# Fitting an antibody to a DUF3303 protein, side chain by side chain

The starting design is an antibody Fv, made of heavy chain (HC) and light chain (LC) variable domains, set against a DUF3303 domain-containing protein from a Chloroflexia bacterium.

Target: MTSVHDQQTNPRMQAAVAEWQALILAHYPSTTFIVGGAEDPEGVYVQAVVDVDDPDEVAEVFIDRMIDLQVEDGLPIYVVPVRTPERRAALRQRQAAARTISV

Starting design: VH: QVQLVQSGAEVKKPGASVKVSCKASGYTFTGYFMNWVRQATGQGLEWMGGMYPVVGIKGYAQKFQGRVTMTTNTAISTAYMELSSLRSEDTAVYYCVRLEIEKKDGKVVRSLDPWGQGTLVTVSS VL: QSVLTQPPSASGTPGQRVTISCSGSSSNIGSNGVSWYQQLPGTAPKLLIYSNNYRPSGVPDRFSGSKSGTSASLAIGGLQSEDEADYYCAAEDKNRPLQWVFGGGTRLTVL

Predicted structure:
Amino acid sequence: MTSVHDQQTNPRMQAAVAEWQALILAHYPSTTFIVGGAEDPEGVYVQAVVDVDDPDEVAEVFIDRMIDLQVEDGLPIYVVPVRTPERRAALRQRQAAARTISV
Amino acid sequence: QVQLVQSGAEVKKPGASVKVSCKASGYTFTGYFMNWVRQATGQGLEWMGGMYPVVGIKGYAQKFQGRVTMTTNTAISTAYMELSSLRSEDTAVYYCVRLEIEKKDGKVVRSLDPWGQGTLVTVSS
Amino acid sequence: QSVLTQPPSASGTPGQRVTISCSGSSSNIGSNGVSWYQQLPGTAPKLLIYSNNYRPSGVPDRFSGSKSGTSASLAIGGLQSEDEADYYCAAEDKNRPLQWVFGGGTRLTVL
């Protein structure tokens, strides 16, 4: 079993990460990425910081392929779309305002 | 043995919410997409949505958008489906079902297996 | 439109071969093809056939599946009384990843 560090330096893994970064950037050009390892399950995690209200909509670009690659090639790579900090703060302000208005 | 065990039957009034649980065993819970499918009495199967526990990604059928929330508790290998603003038309058996993925003859194939035993939710005034 | 069309009923006598059809379109059957589920009265659906023609472990070989173009077929040979059930075809939607569509179901009666 390879370590998380070995997975991050694996050329096939690096190529897959680059391919998915390019795919997301084609649809969401302002995306930034944080790539790292984690356990449970062990693998390489690509955190995509995307300027959207609903990060789950970003998954439509890659989720089908990500699931298949884990079985097809044995590459434990996971893509996690998240909001920008600015978007999170804006949503938090809207939610706080809605709570104050409701009953 | 891979198994999905769901919470018991529920009776609800219109306007209420229901939360159905689905406890998984015999496999790595976080590694598989979990689906929810419902079946109104005497009718067919209808996909509601699903969630990928490892990364928290969710997808809901458009019909249920805004009324359904799917969550997990990975520490106890349990998936949840919550449906709000219940109506009589929501009376149905609700199933959790795992997305099974395998490599067969050099290609990836996908199916819905296994299914939970189902949870009857009755919505009546 | 993500619609899979099945006949509402089918029938046969013990020992016969019965075929249940499932009609889709090129827009709604994805690369994973068609799967088939058996639902005995009062029970959850059970996977019977996947990816057009594969059988999971434990499913008898008298159950078989095929697909030609946008039409799929479940065949049940050597029909038995315990095969009386509802049968559903399903496919992953071609245009919406991880979304599933089901046929309306076929009630098989064993006479």

The antibody sits along a target helix that mixes greasy residues (Ile63, Met66, Ile67, Val71) with acids (Glu60, Asp64, Asp68, Glu72). HC CDR3 and LC CDR3 face this helix, while HC CDR2 spans it and the neighboring strands. Numbering runs sequentially along each chain, not by an antibody scheme.

Every structure and outcome here is computed, not measured in an assay. The starting design is our first lead, and replacements carry forward only when a mutant beats the current lead.

## The heavy chain loops along the helix

The first mutant combines HC Thr30 to Ser, HC Ile57 to Leu and LC Leu98 to Phe. The predicted outcome is a less stable complex. In the lead, HC Ile57 rests on target Ala59, Phe62 and Pro81, LC Leu98 lies against target Ile63 and Ile67, and HC Thr30 only grazes target Pro41. Reshaping the hydrophobic side chains may spoil their fit, but the mutant has no reliable pose to check.

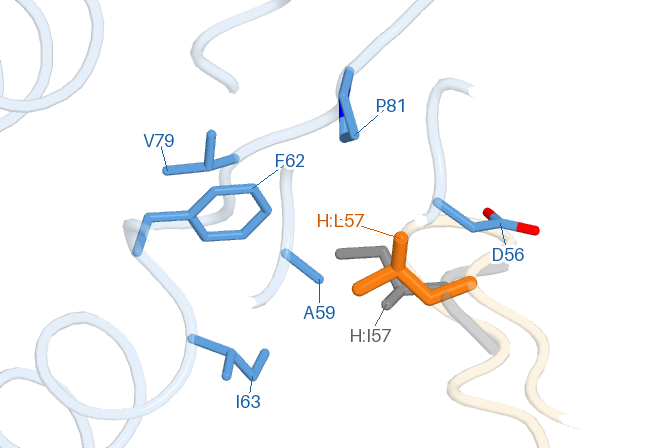
HC Ile57 to Leu near target Ala59, Phe62 and Pro81, with the old side chain gray, the new one orange and target residues blue. The close-ups each come from a single predicted structure, whose polar contacts are dashed; the discussion ignores those that don't recur across predictions.

With HC Ile101 to Phe and HC Arg110 to Asp, the design is predicted to be a much weaker binder. HC Ile101 normally touches target Ile67 and Val71, and HC Arg110 forms salt bridges with target Asp64 and Asp68. The mutant's placement is uncertain, but an aspartate there would plausibly turn attraction into repulsion.

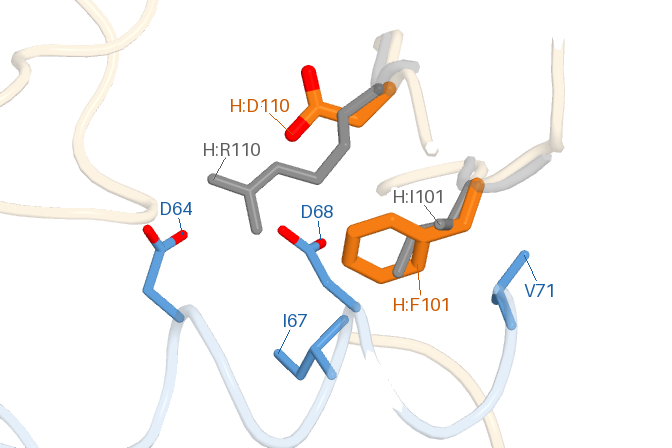
HC Ile101 to Phe and HC Arg110 to Asp, overlaid on the lead's pose beside target Asp64, Ile67, Asp68 and Val71.

Next come HC Thr30 to Phe, HC Tyr52 to Met and HC Ile101 to Tyr. The modelled interaction suffers. The lead's HC Tyr52 covers target Ile63, Met66 and Ile67 and hydrogen-bonds to target Gln70. Methionine offers neither ring nor hydroxyl, though with added bulk at the other sites and no dependable structure, the blame is hard to place.

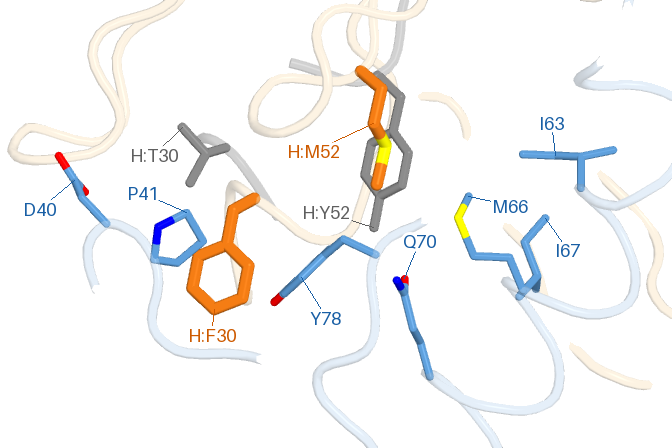
HC Tyr52 to Met and HC Thr30 to Phe, with target Pro41, Ile63, Met66, Ile67 and Gln70.

Set against the current lead, a mutant with HC Gly56 to Glu and HC Ile57 to Val shows inferior predicted binding. Its pose is unresolved. HC Gly56 sits at the fringe of target Asp56, so glutamate could bring like charges together, while valine has less reach toward target Ala59, Phe62 and Pro81.

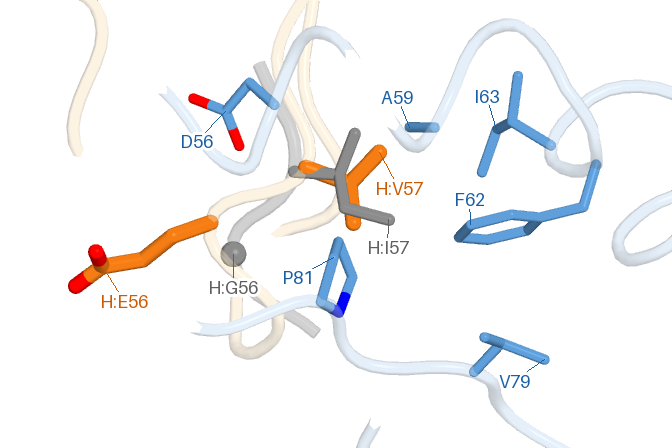
HC Ile57 to Val and HC Gly56 to Glu, overlaid on the lead's pose near target Asp56, Ala59, Phe62 and Pro81.

Introduce HC Tyr52 to Val, HC Ile101 to Tyr and HC Lys103 to Arg, and you get a steep decline in predicted binding. Valine is probably too short to cover the helix as tyrosine does. Arginine keeps the charge of HC Lys103, but without a trustworthy pose we cannot tell whether the hydrogen bond to target Glu72's backbone survives.

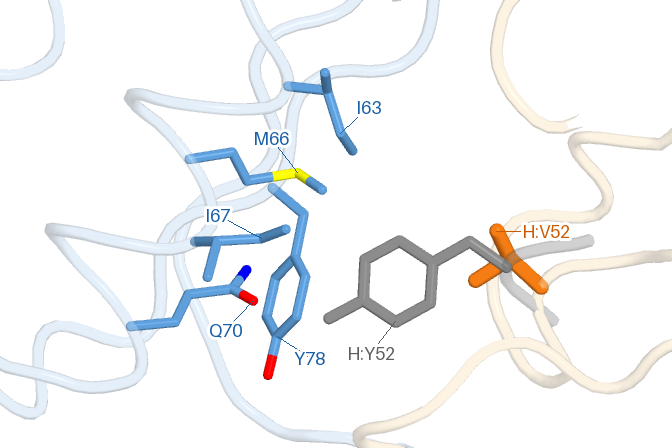
HC Tyr52 to Val, with target Ile63, Met66, Ile67 and Gln70.

## Around target Glu60, Ile63 and Asp64

For LC Glu92 to Gln with LC Arg96 to Lys, the model expects binding to rise. LC Glu92 holds a negative charge close to target Asp64, whereas the similarly sized, neutral glutamine hydrogen-bonds to it. LC Lys96 settles against target Glu60, where arginine has no steady contact. Elsewhere, HC Phe33 gains contact with target Ile63, and HC Tyr52 leaves target Ile67. Relief of repulsion is a likely contributor, though the replacements are only tested together. This mutant becomes the current lead.

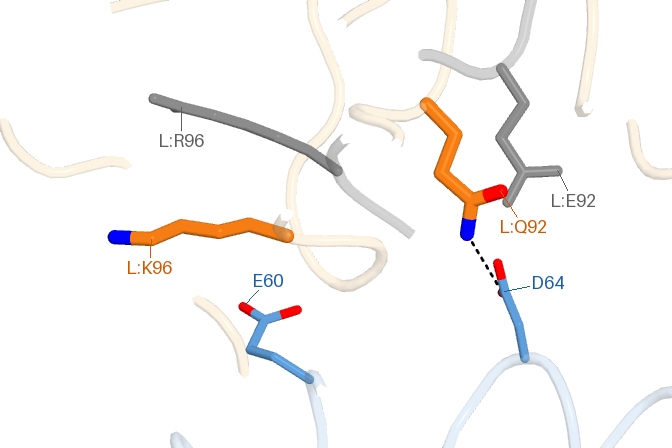
LC Glu92 to Gln and LC Arg96 to Lys beside target Glu60 and Asp64.

The predicted outcome of HC Ile57 to Phe plus LC Leu98 to Ile is a more stable complex. The phenyl ring trades target Phe62 and Pro81 for a stretch of helix: Asp56, Ala59, Glu60 and Ile63. LC Ile98 keeps target Ile63 but gives up leucine's contacts with target Glu60. HC Phe33, Tyr52 and Leu99 now meet target Ile67, although Tyr52 loses its hydrogen bond. Broader coverage of the helix may explain the gain, and both replacements join the lead.

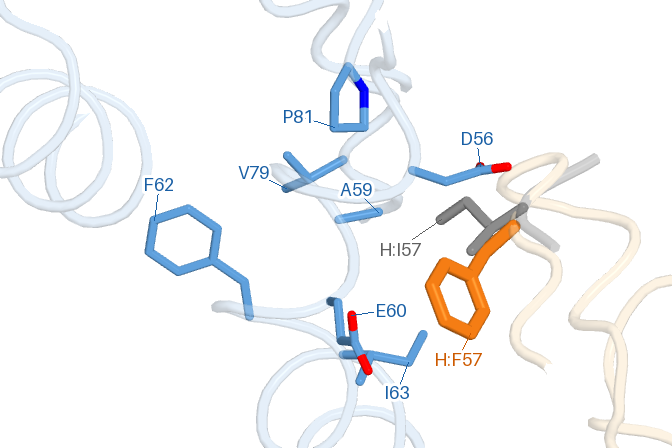
HC Ile57 to Phe, with target Asp56, Ala59, Glu60, Phe62, Ile63 and Pro81.

A mutant carrying HC Tyr52 to Phe and HC Arg110 to Ser is predicted to be a far weaker binder than this lead. No convincing pose emerges. Phenylalanine could in principle keep tyrosine's contacts with target Ile63 and Ile67, so suspicion falls on serine, which lacks the charge and length to pair with target Asp64 and Asp68.

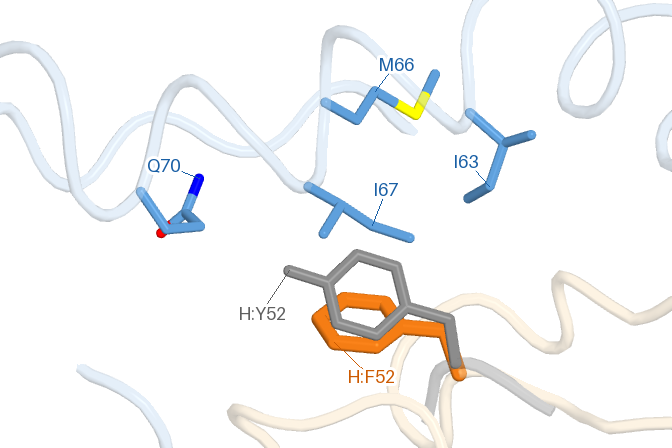
HC Tyr52 to Phe, overlaid on the lead's pose with target Ile63, Met66, Ile67 and Gln70.

With HC Phe57 to Ile, HC Arg110 to Asp and LC Ile98 to Leu, the computed interaction suffers badly. This undoes the latest gain and again puts an acid where arginine meets target Asp64 and Asp68. Both changes could hurt, and the mutant's uncertain placement cannot separate them.

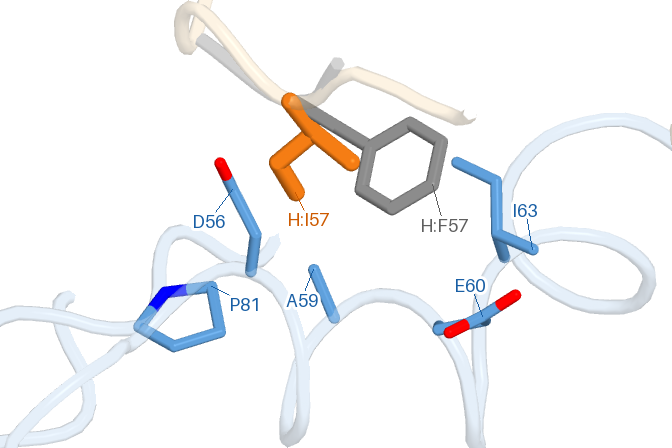
HC Phe57 to Ile, overlaid on the lead's pose near target Asp56, Ala59, Glu60 and Ile63.

Compared with the current lead, HC Gly31 to Ser, HC Phe57 to Trp and HC Val108 to Asn together give far inferior predicted binding. Tryptophan keeps target Ala59 and Ile63 but loses Asp56 and Glu60, so the bigger ring touches less of the helix. HC Asn108 gains a hydrogen bond to target Asp68 but drops valine's contact with target Val71. HC Ser31 stays peripheral. The new polar bond apparently cannot repay the lost packing.

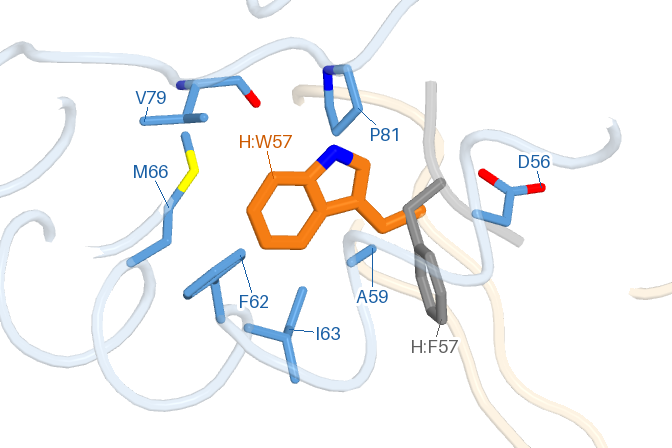
HC Phe57 to Trp, with target Asp56, Ala59, Phe62 and Ile63.

Introduce HC Thr28 to Ser and HC Phe57 to Ala, and predicted binding drops sharply. HC Thr28 only skims target Asp40 and Pro41, so the missing ring is the likelier cause. The pose is unsettled, but a methyl group could hardly span the helix from target Asp56 to Ile63.

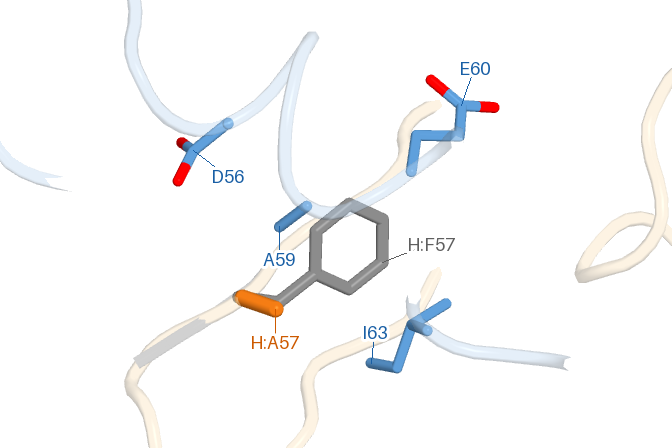
HC Phe57 to Ala beside target Asp56, Ala59, Glu60 and Ile63.

## The target's Asp40 loop and neighboring strands

For HC Thr30 to Arg, HC Val55 to Ile and LC Pro56 to His, the model expects binding to rise. Isoleucine keeps valine's contact with target Met66 and extends to target Val80. Arginine, like threonine, lies against target Asp40 and hydrogen-bonds to its backbone, but loses the bond to its side chain. Neither residue at LC position 56 holds a steady contact.

Meanwhile, HC Tyr52 regains its bond to target Gln70 and LC Ile98 makes a backbone hydrogen bond with target Asp64, as HC Phe33 and Leu99 leave target Ile67. Fuller packing and a positive charge near an acid are plausible benefits, though neither is isolated. All three replacements carry forward.

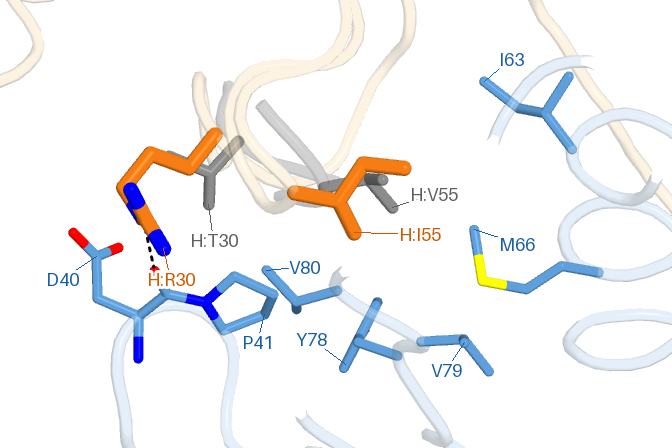
HC Val55 to Ile and HC Thr30 to Arg, with target Asp40, Pro41, Met66 and Val80.

The predicted outcome of HC Arg30 to Trp with HC Arg110 to Asn is a strongly destabilized complex. Positive charge disappears beside target Asp40 and beside target Asp64 and Asp68. There is no firm pose, but the result fits the large loss in every mutant that gives up HC Arg110.

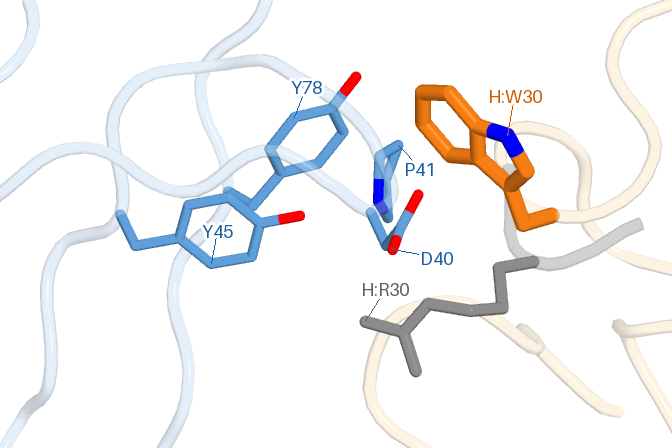
HC Arg30 to Trp near target Asp40, Pro41, Tyr45 and Tyr78.

With HC Val54 to Phe and HC Phe57 to His, the design is modelled as a much weaker binder, and its placement is unclear. The lead's HC Val54 nestles among target Pro41, Tyr45 and Tyr78, where a phenyl ring may not fit. Histidine is smaller and more polar than phenylalanine and may cover the helix less well.

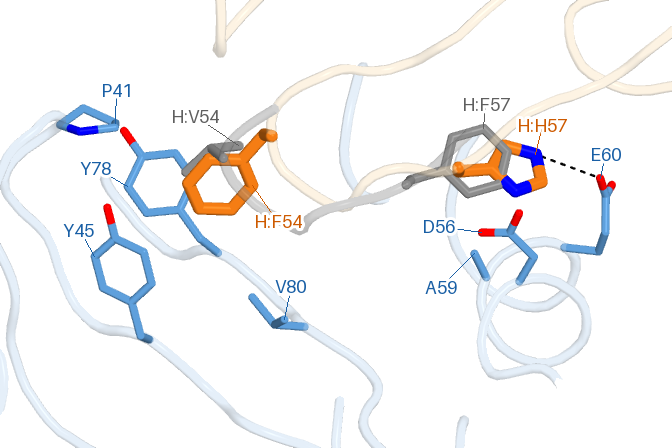
HC Phe57 to His and HC Val54 to Phe, with target Pro41, Tyr45, Ala59, Glu60 and Tyr78.

Given HC Val54 to Thr and LC Ile98 to Leu, the predicted interaction suffers. Threonine keeps valine's neighbors. Leucine adds contact with target Asp64 and Ile67 but loses the backbone hydrogen bond. Elsewhere, LC Lys96 gains a salt bridge to target Glu60, and HC Phe33 leaves target Ile63. The contacts do not clearly explain the decline, though a hydroxyl among hydrophobic neighbors could be costly.

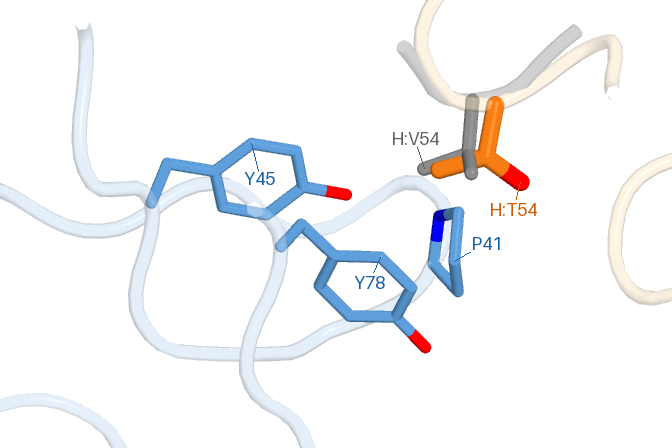
HC Val54 to Thr among target Pro41, Tyr45 and Tyr78.

Set against the current lead, HC Arg30 to Gln with HC Lys103 to Val gives inferior computed binding. Glutamine keeps the bond to target Asp40's backbone and adds contact with Pro41. Valine touches target Val71 but loses lysine's packing and hydrogen bond at Glu72. HC Val108 also leaves target Val71, and LC Ile98 leaves target Ile63. Removing positive charge near acids may contribute as well.

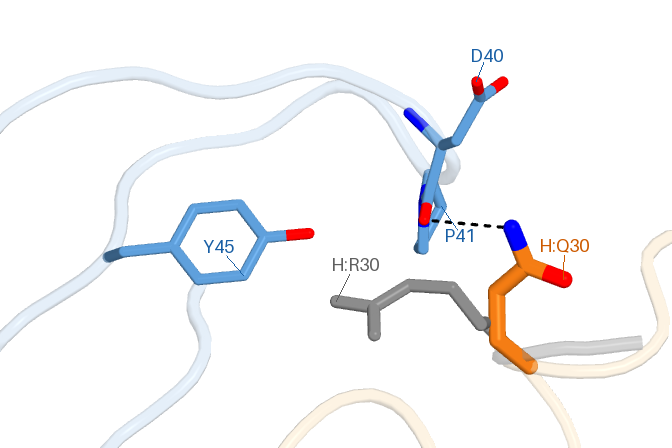
HC Arg30 to Gln beside target Asp40, Pro41 and Tyr45.

## The whole interface

The best design overall carries HC Arg30, Ile55 and Phe57 with LC His56, Gln92, Lys96 and Ile98. Its modelled interface is confident, and it is predicted to bind far better than the start.

Final design: VH: QVQLVQSGAEVKKPGASVKVSCKASGYTFRGYFMNWVRQATGQGLEWMGGMYPVIGFKGYAQKFQGRVTMTTNTAISTAYMELSSLRSEDTAVYYCVRLEIEKKDGKVVRSLDPWGQGTLVTVSS VL: QSVLTQPPSASGTPGQRVTISCSGSSSNIGSNGVSWYQQLPGTAPKLLIYSNNYRHSGVPDRFSGSKSGTSASLAIGGLQSEDEADYYCAAQDKNKPIQWVFGGGTRLTVL

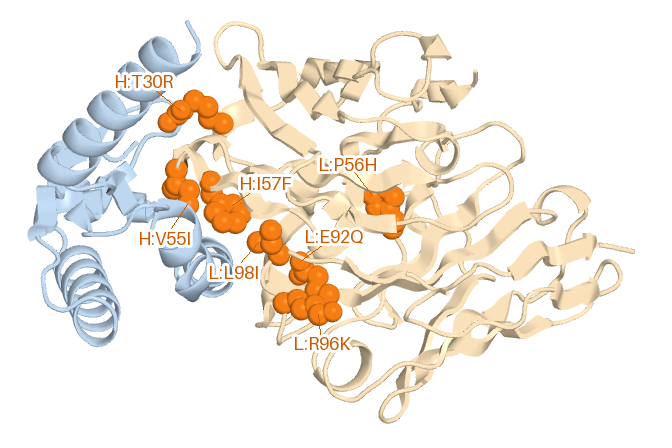
The final complex, with the target pale blue, the binder pale orange and side chains that differ from the start as orange spheres.

Because replacements always come in groups, the preferences at individual positions are inferences. The predictions favor close-fitting hydrophobic side chains on the target's helix: HC Phe57 along Asp56 to Ile63, HC Tyr52 over Ile63 to Ile67 with its bond to Gln70, HC Ile101 and Val108 at Val71, and LC Ile98 on Ile63. Toward the strands, they favor a compact HC Val54 against target Tyr45 and Tyr78, and HC Ile55 reaching target Val80.

Around that core, they favor long, positive side chains facing the target's acids: above all HC Arg110 at Asp64 and Asp68, then HC Lys103 at Glu72, HC Lys58 at Asp56 and HC Arg30 at Asp40. What to avoid, by these predictions, is an acid near target Asp56, Asp64 or Asp68, a bulky ring at HC 54 or 101, a non-aromatic residue at HC 52, and trading HC Phe57 for something smaller, larger or more polar.